The target was the TATA-box-binding protein of a Candidatus Bathyarchaeota archaeon.

Target sequence: MKLLREEGFIIKNLPDIIVQNMVSSADIGGKVDLEAGFDVLDNVMYEPGQFPGLIYRMAEPKVVMLLFASGKFVITGAKNEEQIYEAVEKINEILWEHDLIY

Starting minibinder sequence: PPSPEEVKEEAKELLKKLRELLKRIREKGSLSKEDLKEILEVWERVNSIINYMEPEMRSKVRAALRKIKDFMAEREDEVVEGLVEIFREQ

Modelled complex:
Amino acid sequence: MKLLREEGFIIKNLPDIIVQNMVSSADIGGKVDLEAGFDVLDNVMYEPGQFPGLIYRMAEPKVVMLLFASGKFVITGAKNEEQIYEAVEKINEILWEHDLIY
Amino acid sequence: PPSPEEVKEEAKELLKKLRELLKRIREKGSLSKEDLKEILEVWERVNSIINYMEPEMRSKVRAALRKIKDFMAEREDEVVEGLVEIFREQ
Repeated sequence: MKLLREEGFIIKNLPDIIVQNMVSSADIGGKVDLEAGFDVLDNVMYEPGQFPGLIYRMAEPKVVMLLFASGKFVITGAKNEEQIYEAVEKINEILWEHDLIY
Repeated sequence: PPSPEEVKEEAKELLKKLRELLKRIREKGSLSKEDLKEILEVWERVNSIINYMEPEMRSKVRAALRKIKDFMAEREDEVVEGLVEIFREQ
């Protein structure tokens, strides 16, 4: 309930509120080979003639990530801040494991 | 699947929108959140019918999309910032 109260709303006895969409951005700190990523990663969409980012659908935590060649990315669909940090750590590990950061 | 006439008319409208958008962002030298919203909307509409377009029209639409993509790629900070704002509104 913290987000609703910080915006000046007080809600009591709320049976069904689900916080489902937190959005953040981050920077890996290195450039990413998006074309190689499209070739080796699962659950990706990459249309470089139309959009400069690679879209990665992470299953756990369940988030969508838009990853750019500069190493910047956007995370959407997180339920809380913990999921954001988990997703950032996990994508970093995936990218290093596949030698996609340079 | 949409009719050939529907595809033809929608593709012409989308190409016009892409060209107007490209002209506008080039003249400004920047990308606003509103520009990004329009790009995303047009991109989704294009993807829904691009496989039904006649080859010449598809080539023109793809060329316009690539020019917009190149503009966005030069301004990743503006793209990232705008996308965060757009997604937070949803």

All structures and changes in binding were computed predictions, not measurements.

## Variant 1: Glu44Ala

Predicted binding affinity following Glu44Ala turned out essentially unchanged. Neither glutamate nor alanine at this position in binder helix 2 made a lasting contact with the target, which suggested that the acidic side chain contributed little. Binder Met72 lost its contact with target Phe51 at no evident cost. The starting design remained the current lead.

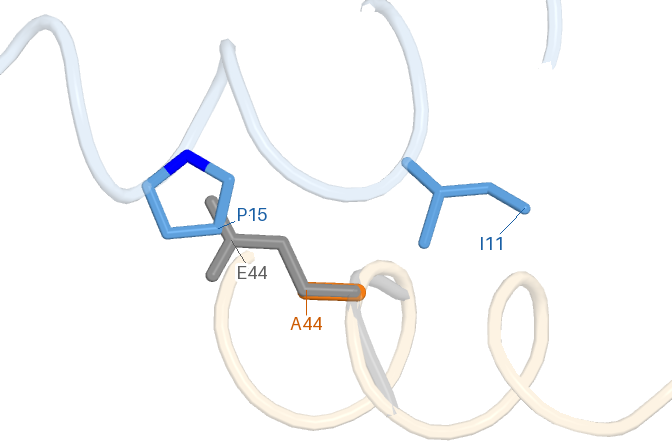
Glu44Ala with target Ile11 and Pro15, the old binder overlaid on the new pose, showing the old side chain in gray, the new one in orange and target residues in blue. Only one of the repeated predictions is pictured each time, with dashes for its possible hydrogen bonds; a bond that most other predictions lack is treated as absent in the text.

## Variant 2: Leu83Phe

Following Leu83Phe, modelled binding to the target was greatly reduced. In binder helix 4, Leu83 had rested against target Phe68, whereas the phenylalanine met target Phe51 and Leu66. Binder Lys69, Asp77 and Val80 also lost their packing against target Pro48, Lys72 and Val74, respectively. The larger, rigid ring probably did not fit the leucine's space and unsettled its neighbours. The mutation was dropped.

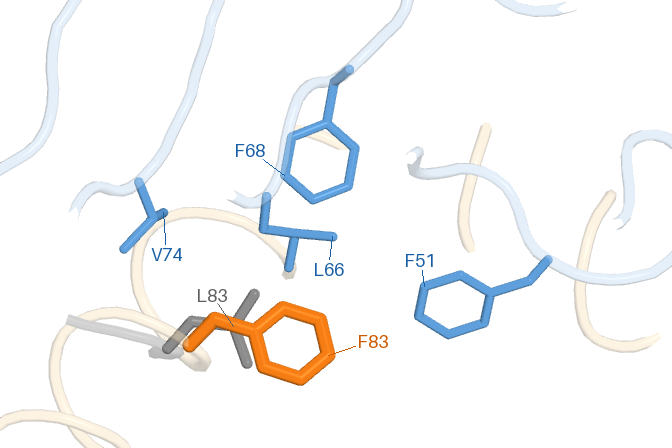
Leu83Phe with target Phe51, Leu66, Phe68 and Val74.

## Variant 3: Trp43Ser and Arg88Lys

Carrying Trp43Ser and Arg88Lys, the predicted complex appeared far less stable than that of the current lead. Trp43, in binder helix 2, had lain against target Gln50 and hydrogen-bonded to it. Arg88, in helix 4, had contacted target Val23 and hydrogen-bonded to its backbone. The variant could not be placed reliably, so its contacts were unknown. Serine lacks the broad indole surface and lysine the guanidinium group, and either loss could have been responsible. Neither mutation was kept.

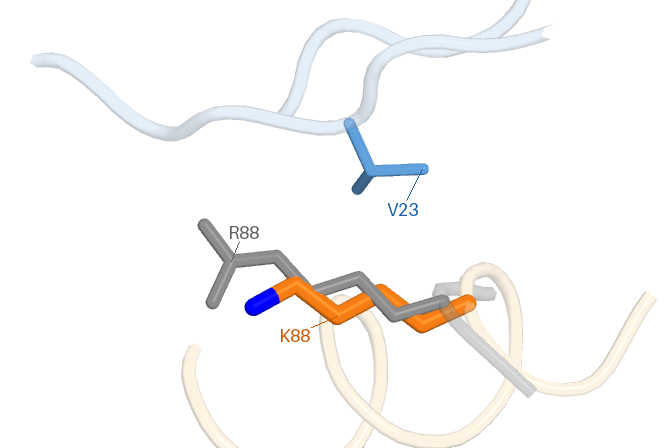
Arg88Lys with target Val23.

## Variant 4: Trp43His and Phe87Ile

Computed binding with Trp43His and Phe87Ile worsened sharply. Phe87, in binder helix 4, had covered target Val23, Leu66, Val74 and Thr76, with a backbone hydrogen bond to target Asn21. No trustworthy arrangement emerged for the variant. Isoleucine may have been too small to span those strand residues, or histidine a poor substitute for tryptophan beside target Gln50. The pair was discarded with its effects unseparated.

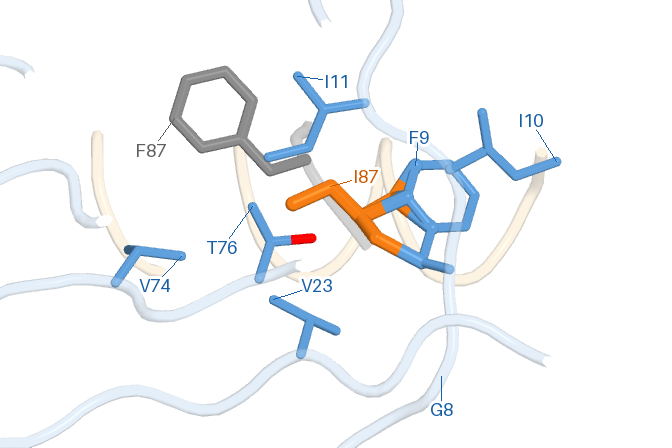
Phe87Ile with target residues including Val23, Val74 and Thr76.

## Variant 5: Val80Leu

Predicted affinity following Val80Leu turned out lower. Val80, in binder helix 4, had touched target Phe68 and Val74. Leucine kept Phe68 but exchanged Val74 for target Lys72, and binder Asp77 stopped packing against that lysine. Leucine branches farther from the backbone than valine, so it may have left the nonpolar space beside Val74 unfilled. The current lead kept its valine.

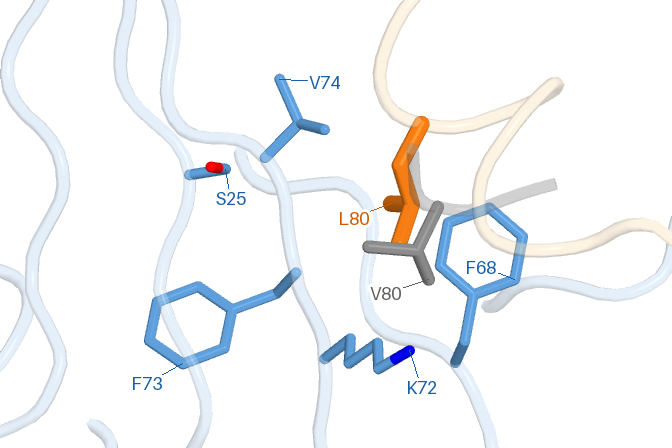
Val80Leu with target residues including Phe68, Lys72 and Val74.

## Variant 6: Ala73His

Following Ala73His, predicted binding was reduced. Alanine, in binder helix 3, had only grazed target Pro52, and histidine did no more. Binder Trp43 gained contact with target Ile55, and binder Val80 replaced Asp77 in packing against target Lys72. These shifts did not clearly explain the decline. The mutation was not retained.

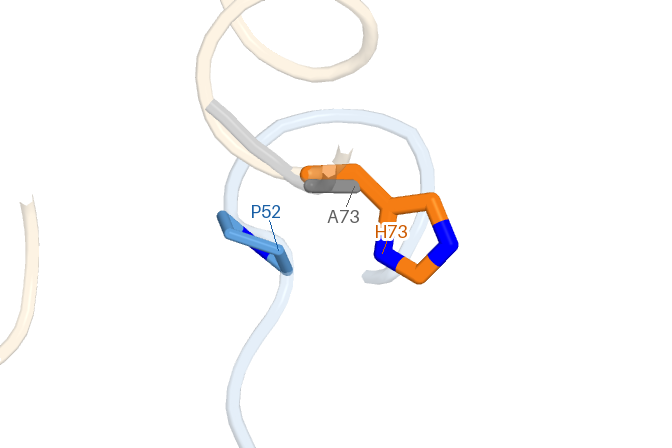
Ala73His with target Pro52.

## Variant 7: Leu65Met and Val79Leu

With Leu65Met and Val79Leu, the modelled complex appeared far more stable than that of the current lead. Met65, in binder helix 3, lay against target Gln50 as leucine had. Leu79, in helix 4, kept the valine's contact with target Phe68 and also reached target Pro52, linking a strand to a loop. Binder Trp43 gained a hydrogen bond to the Gln50 backbone, and binder Ala73 settled against Pro52.

Fuller nonpolar coverage of the proline was a plausible reason, although neither mutation was tested alone. Binder Asp77 again lost its packing against target Lys72, so that loss alone was unlikely to explain the earlier declines. This variant became the current lead.

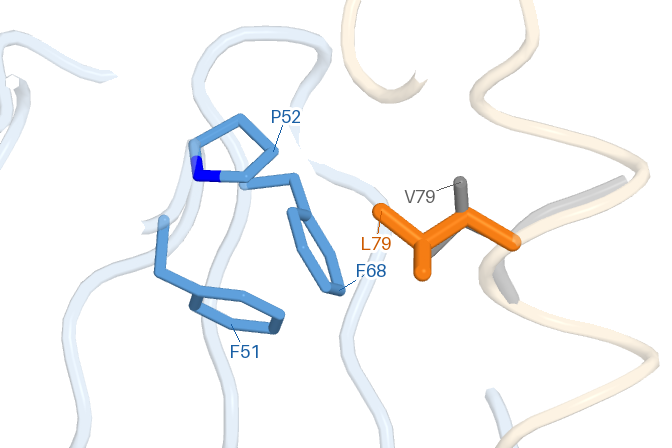
Val79Leu with target Phe51, Pro52 and Phe68.

## Variant 8: Met72Ala

Modelled binding with Met72Ala worsened. Met72, in binder helix 3, had leaned on target Pro52, while alanine made no persistent contact. Shortening the side chain probably uncovered part of the nonpolar proline ring. Methionine stayed in the current lead.

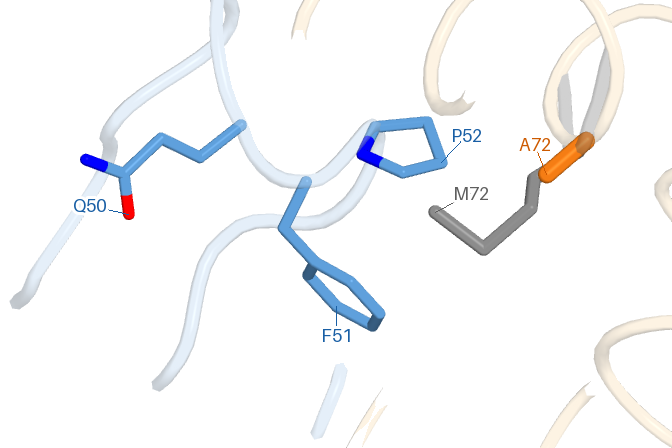
Met72Ala with target Gln50, Phe51 and Pro52.

## Variant 9: Lys69Tyr and Arg88Pro

Computed affinity following Lys69Tyr and Arg88Pro turned out much lower. Lys69, in binder helix 3, had run along the target loop from Pro48 to Pro52 and hydrogen-bonded to the Pro48 backbone. The variant's placement was too uncertain to assign contacts. A rigid tyrosine may have been unable to follow that loop, while proline could not supply the arginine's hydrogen bond to target Val23 and may have distorted helix 4. Both were dropped.

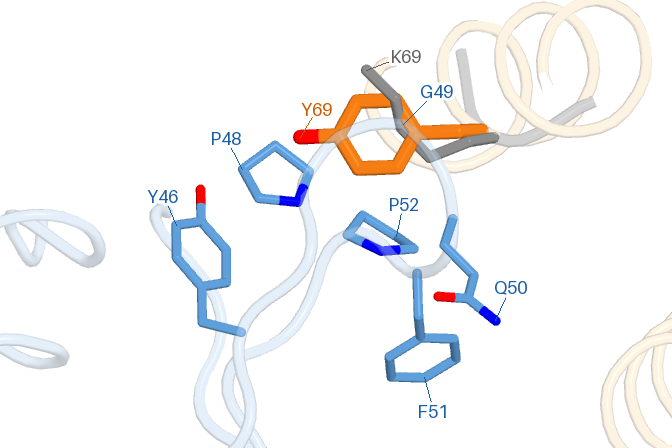
Lys69Tyr with target Tyr46 and Pro48 through Pro52.

## Variant 10: Glu27Arg and Val80Ile

Following Glu27Arg and Val80Ile, predicted binding was enhanced. Position 27, in binder helix 1, had no lasting target contact before or after. Ile80 retained target Phe68 and Val74 and added target Lys72, whereas leucine had reached Lys72 at the expense of Val74. Isoleucine extends valine while keeping its branch near the backbone, which made it the likelier contributor, though an effect of the charge reversal could not be excluded. Both mutations entered the current lead.

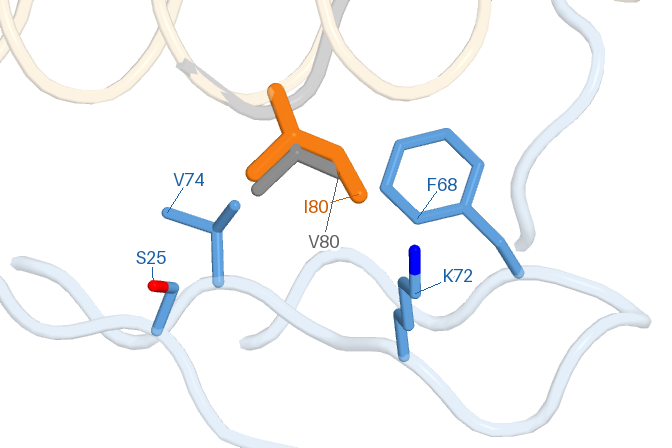
Val80Ile with target Ser25, Phe68, Lys72 and Val74.

## Variant 11: Met72Leu and Asp77Tyr

Carrying Met72Leu and Asp77Tyr, the computed complex appeared much less stable than that of the current lead. Binder Leu72 still met target Pro52. Asp77, in binder helix 4, had formed a salt bridge with target Lys72, but tyrosine found no steady partner. Binder Trp43 also lost its hydrogen bond to the target Gln50 backbone, while binder Leu83 gained contact with target Leu66. The lost charge pair, the bulky tyrosine or a poorer fit of leucine at the loop could each have contributed. The pair was rejected.

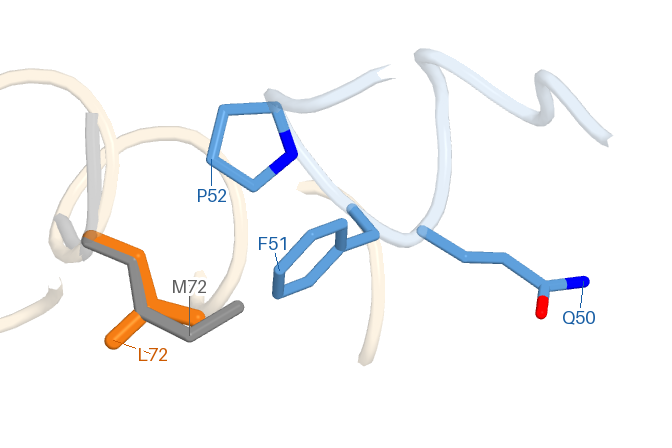
Met72Leu with target Gln50, Phe51 and Pro52.

## Variant 12: Met65Val and Ala73Phe

Predicted binding with Met65Val and Ala73Phe worsened greatly. These binder helix 3 positions had contacted target Gln50 and Pro52, respectively, and the variant yielded no dependable binding geometry. Taken with Ala73His, the result suggested little room for a ring at position 73. However, valine is shorter than methionine and less favorable in helices, so it may also have mattered. Neither was carried forward.

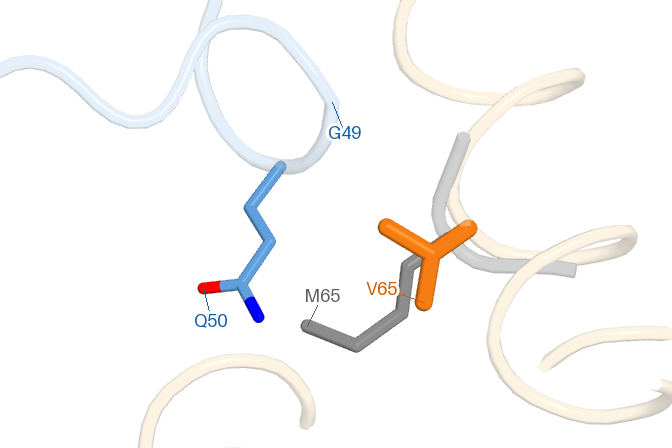
Met65Val with target Gly49 and Gln50.

## Variant 13: Asp77Gln and Val84Leu

Modelled affinity following Asp77Gln and Val84Leu turned out about the same. Binder Gln77 only brushed target Lys72, without the salt bridge. Farther along helix 4, Leu84 kept target Val74 but traded target Val23 for Ser24 and Ser25. Binder Leu83 gained target Leu66, while binder Phe87 and Arg88 lost their hydrogen bonds to target Asn21 and Val23. Gains and losses may have cancelled, and the salt bridge seemed dispensable in this setting. The current lead stood.

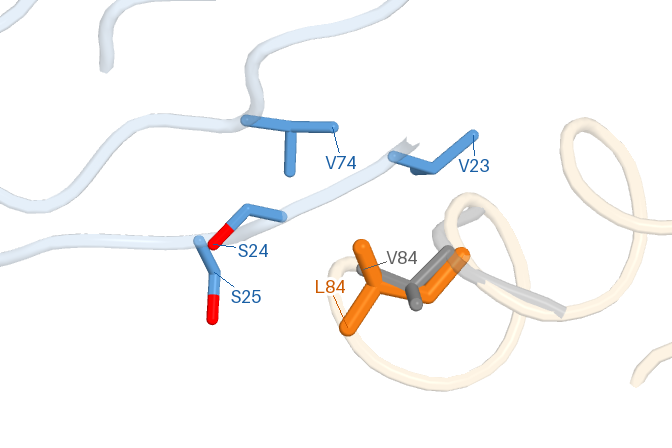
Val84Leu with target Val23, Ser24, Ser25 and Val74.

## Variant 14: Glu41Asp

Following Glu41Asp, computed binding was essentially unaltered. Neither residue at this position in binder helix 2 engaged the target, and the negative charge was conserved, so the interface presumably felt little difference. The mutation was not adopted.

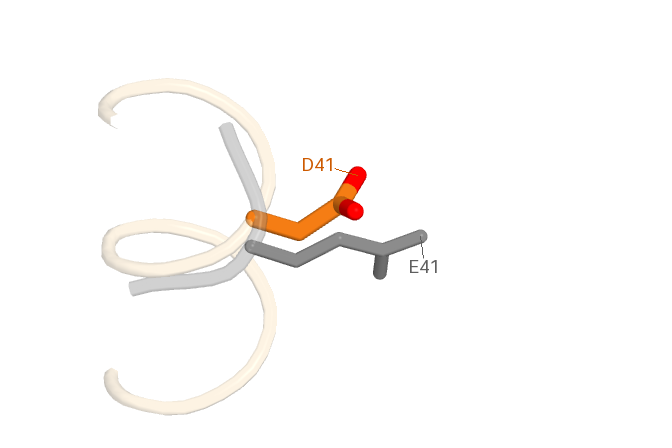
Glu41Asp, with no target residue near enough to be drawn.

## Variant 15: Glu76Ser and Ile80Thr

With Glu76Ser and Ile80Thr, the predicted complex appeared far less stable than that of the current lead. Glu76, in binder helix 4, had lain across target Phe68 and hydrogen-bonded to target Ser70. The variant's position on the target remained unresolved. Serine may have been too short for those roles, and threonine would have brought a hydroxyl to the largely nonpolar site of binder Ile80. Either could have caused the decline, and both were discarded.

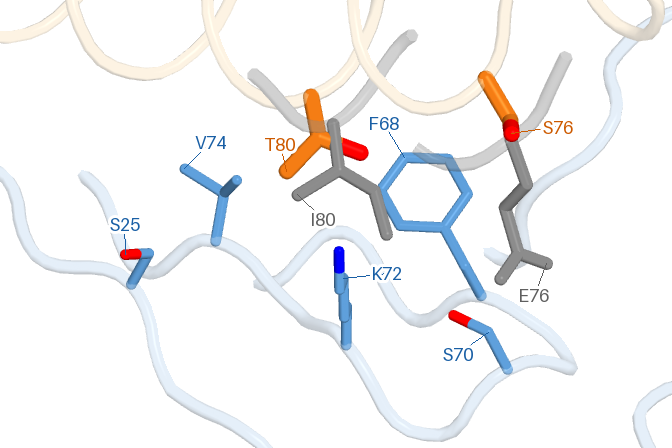
Ile80Thr and Glu76Ser with target Ser25, Phe68, Ser70, Lys72 and Val74.

## Variant 16: Asn47Arg and Arg66Lys

Modelled binding with Asn47Arg and Arg66Lys held about level. Asn47, in binder helix 2, had hydrogen-bonded to target Gln50, whereas arginine made no lasting contact. Arg66, in helix 3, had shared a backbone-to-backbone hydrogen bond with target Gly49, which lysine only skimmed. These bonds apparently added little overall. The current lead was left as it was.

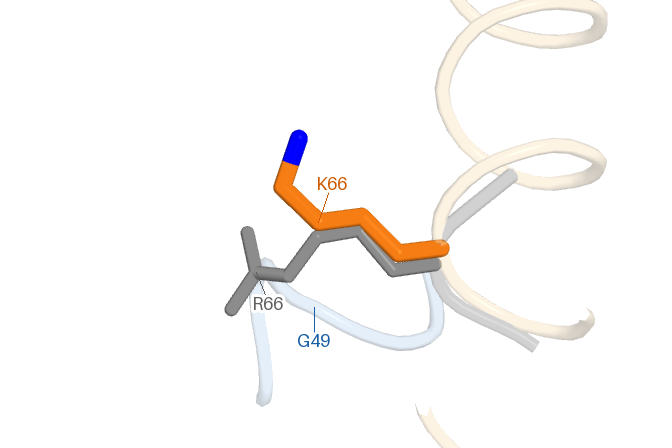
Arg66Lys with target Gly49.

## Variant 17: Ile39Tyr

Predicted affinity following Ile39Tyr turned out higher. Ile39, in binder helix 2, had made no steady contact, but the longer, hydroxyl-tipped tyrosine hydrogen-bonded to the backbone of target Gln50. Binder Trp43 gave up its own bond to that backbone, formed another with Gln50 and gained packing against target Met45 and Phe51. The benefit probably came from both the new polar contact and the better-seated tryptophan. This variant became the current lead.

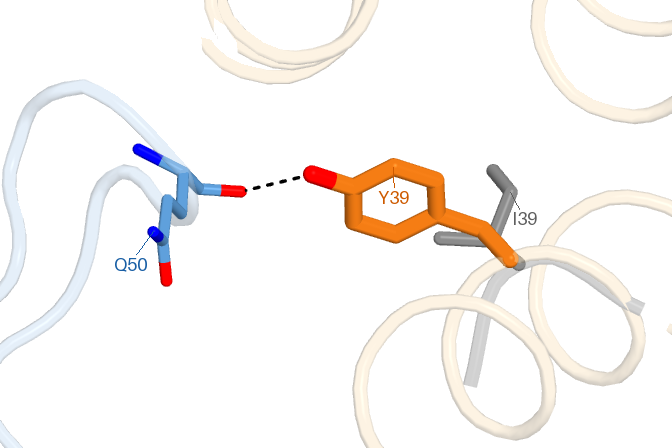
Ile39Tyr with target Gln50.

## Variant 18: Arg66Gln

Following Arg66Gln, predicted binding was practically unaltered. Binder Gln66 preserved the hydrogen bond with target Gly49, consistent with a bond that used only backbone atoms. Binder Lys69 lost its hydrogen bond to the target Pro48 backbone without apparent penalty. The mutation was not kept.

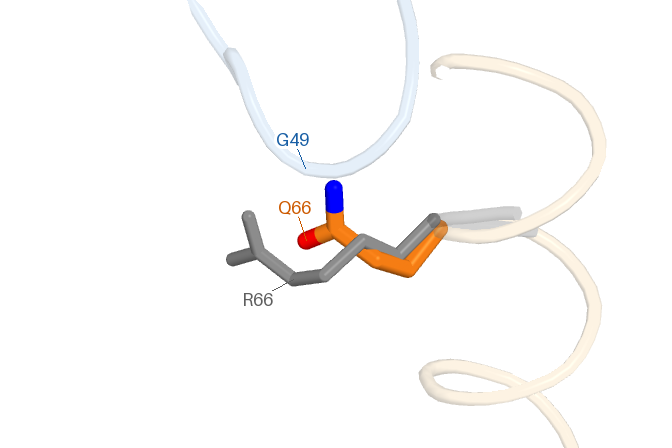
Arg66Gln with target Gly49.

## Final design

Variant 17 was the best design overall, with far better predicted binding than the start and a confidently modelled interface. It carried Glu27Arg, Ile39Tyr, Leu65Met, Val79Leu and Val80Ile.

Final sequence: PPSPEEVKEEAKELLKKLRELLKRIRRKGSLSKEDLKEYLEVWERVNSIINYMEPEMRSKVRAAMRKIKDFMAEREDELIEGLVEIFREQ

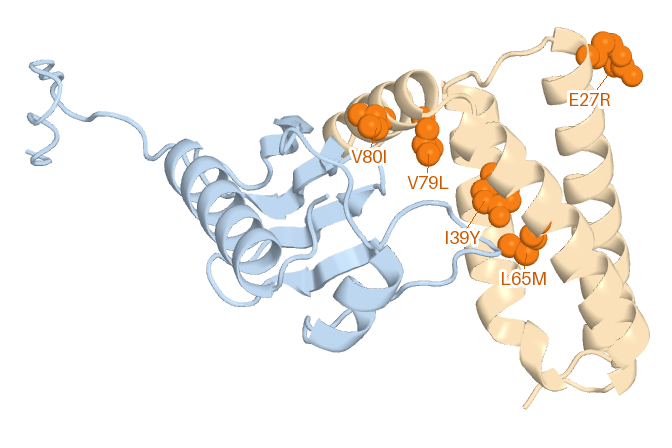
The whole final complex, with the target in pale blue, the binder in pale orange and side chains that differ from the start as orange spheres.

## What the predictions favored

On the target's strands, the predictions favored closely fitted nonpolar side chains from binder helix 4. Leu79, Ile80, Leu83, Val84 and Phe87 together covered target Val23, Leu66, Phe68 and Val74, with Leu79 also reaching Pro52. Shape mattered: position 80 favored a nonpolar residue branched near the backbone, and position 83 favored leucine over phenylalanine. Around this patch, binder Glu76, Asp77 and Arg88 made polar contacts with target Ser70, Lys72 and the Val23 backbone, though the last two could be lost in a variant with new packing.

At the target loop from Pro48 to Pro52, the favored binder combined aromatic hydrogen-bond donors, Tyr39 and Trp43, with long, flexible Met65, Lys69 and Met72 and a small Ala73. The substitutions tried at binder positions 41, 44, 47 and 66 made little predicted difference.

The predictions argued most directly against alanine at binder position 72, histidine at 73, leucine at 80 and phenylalanine at 83. Evidence from paired mutations, where the cause was less certain, also cautioned against shrinking binder Trp43, Met65, Glu76 or Phe87, making position 80 polar, placing rings at 69 or 77, and introducing proline at 88.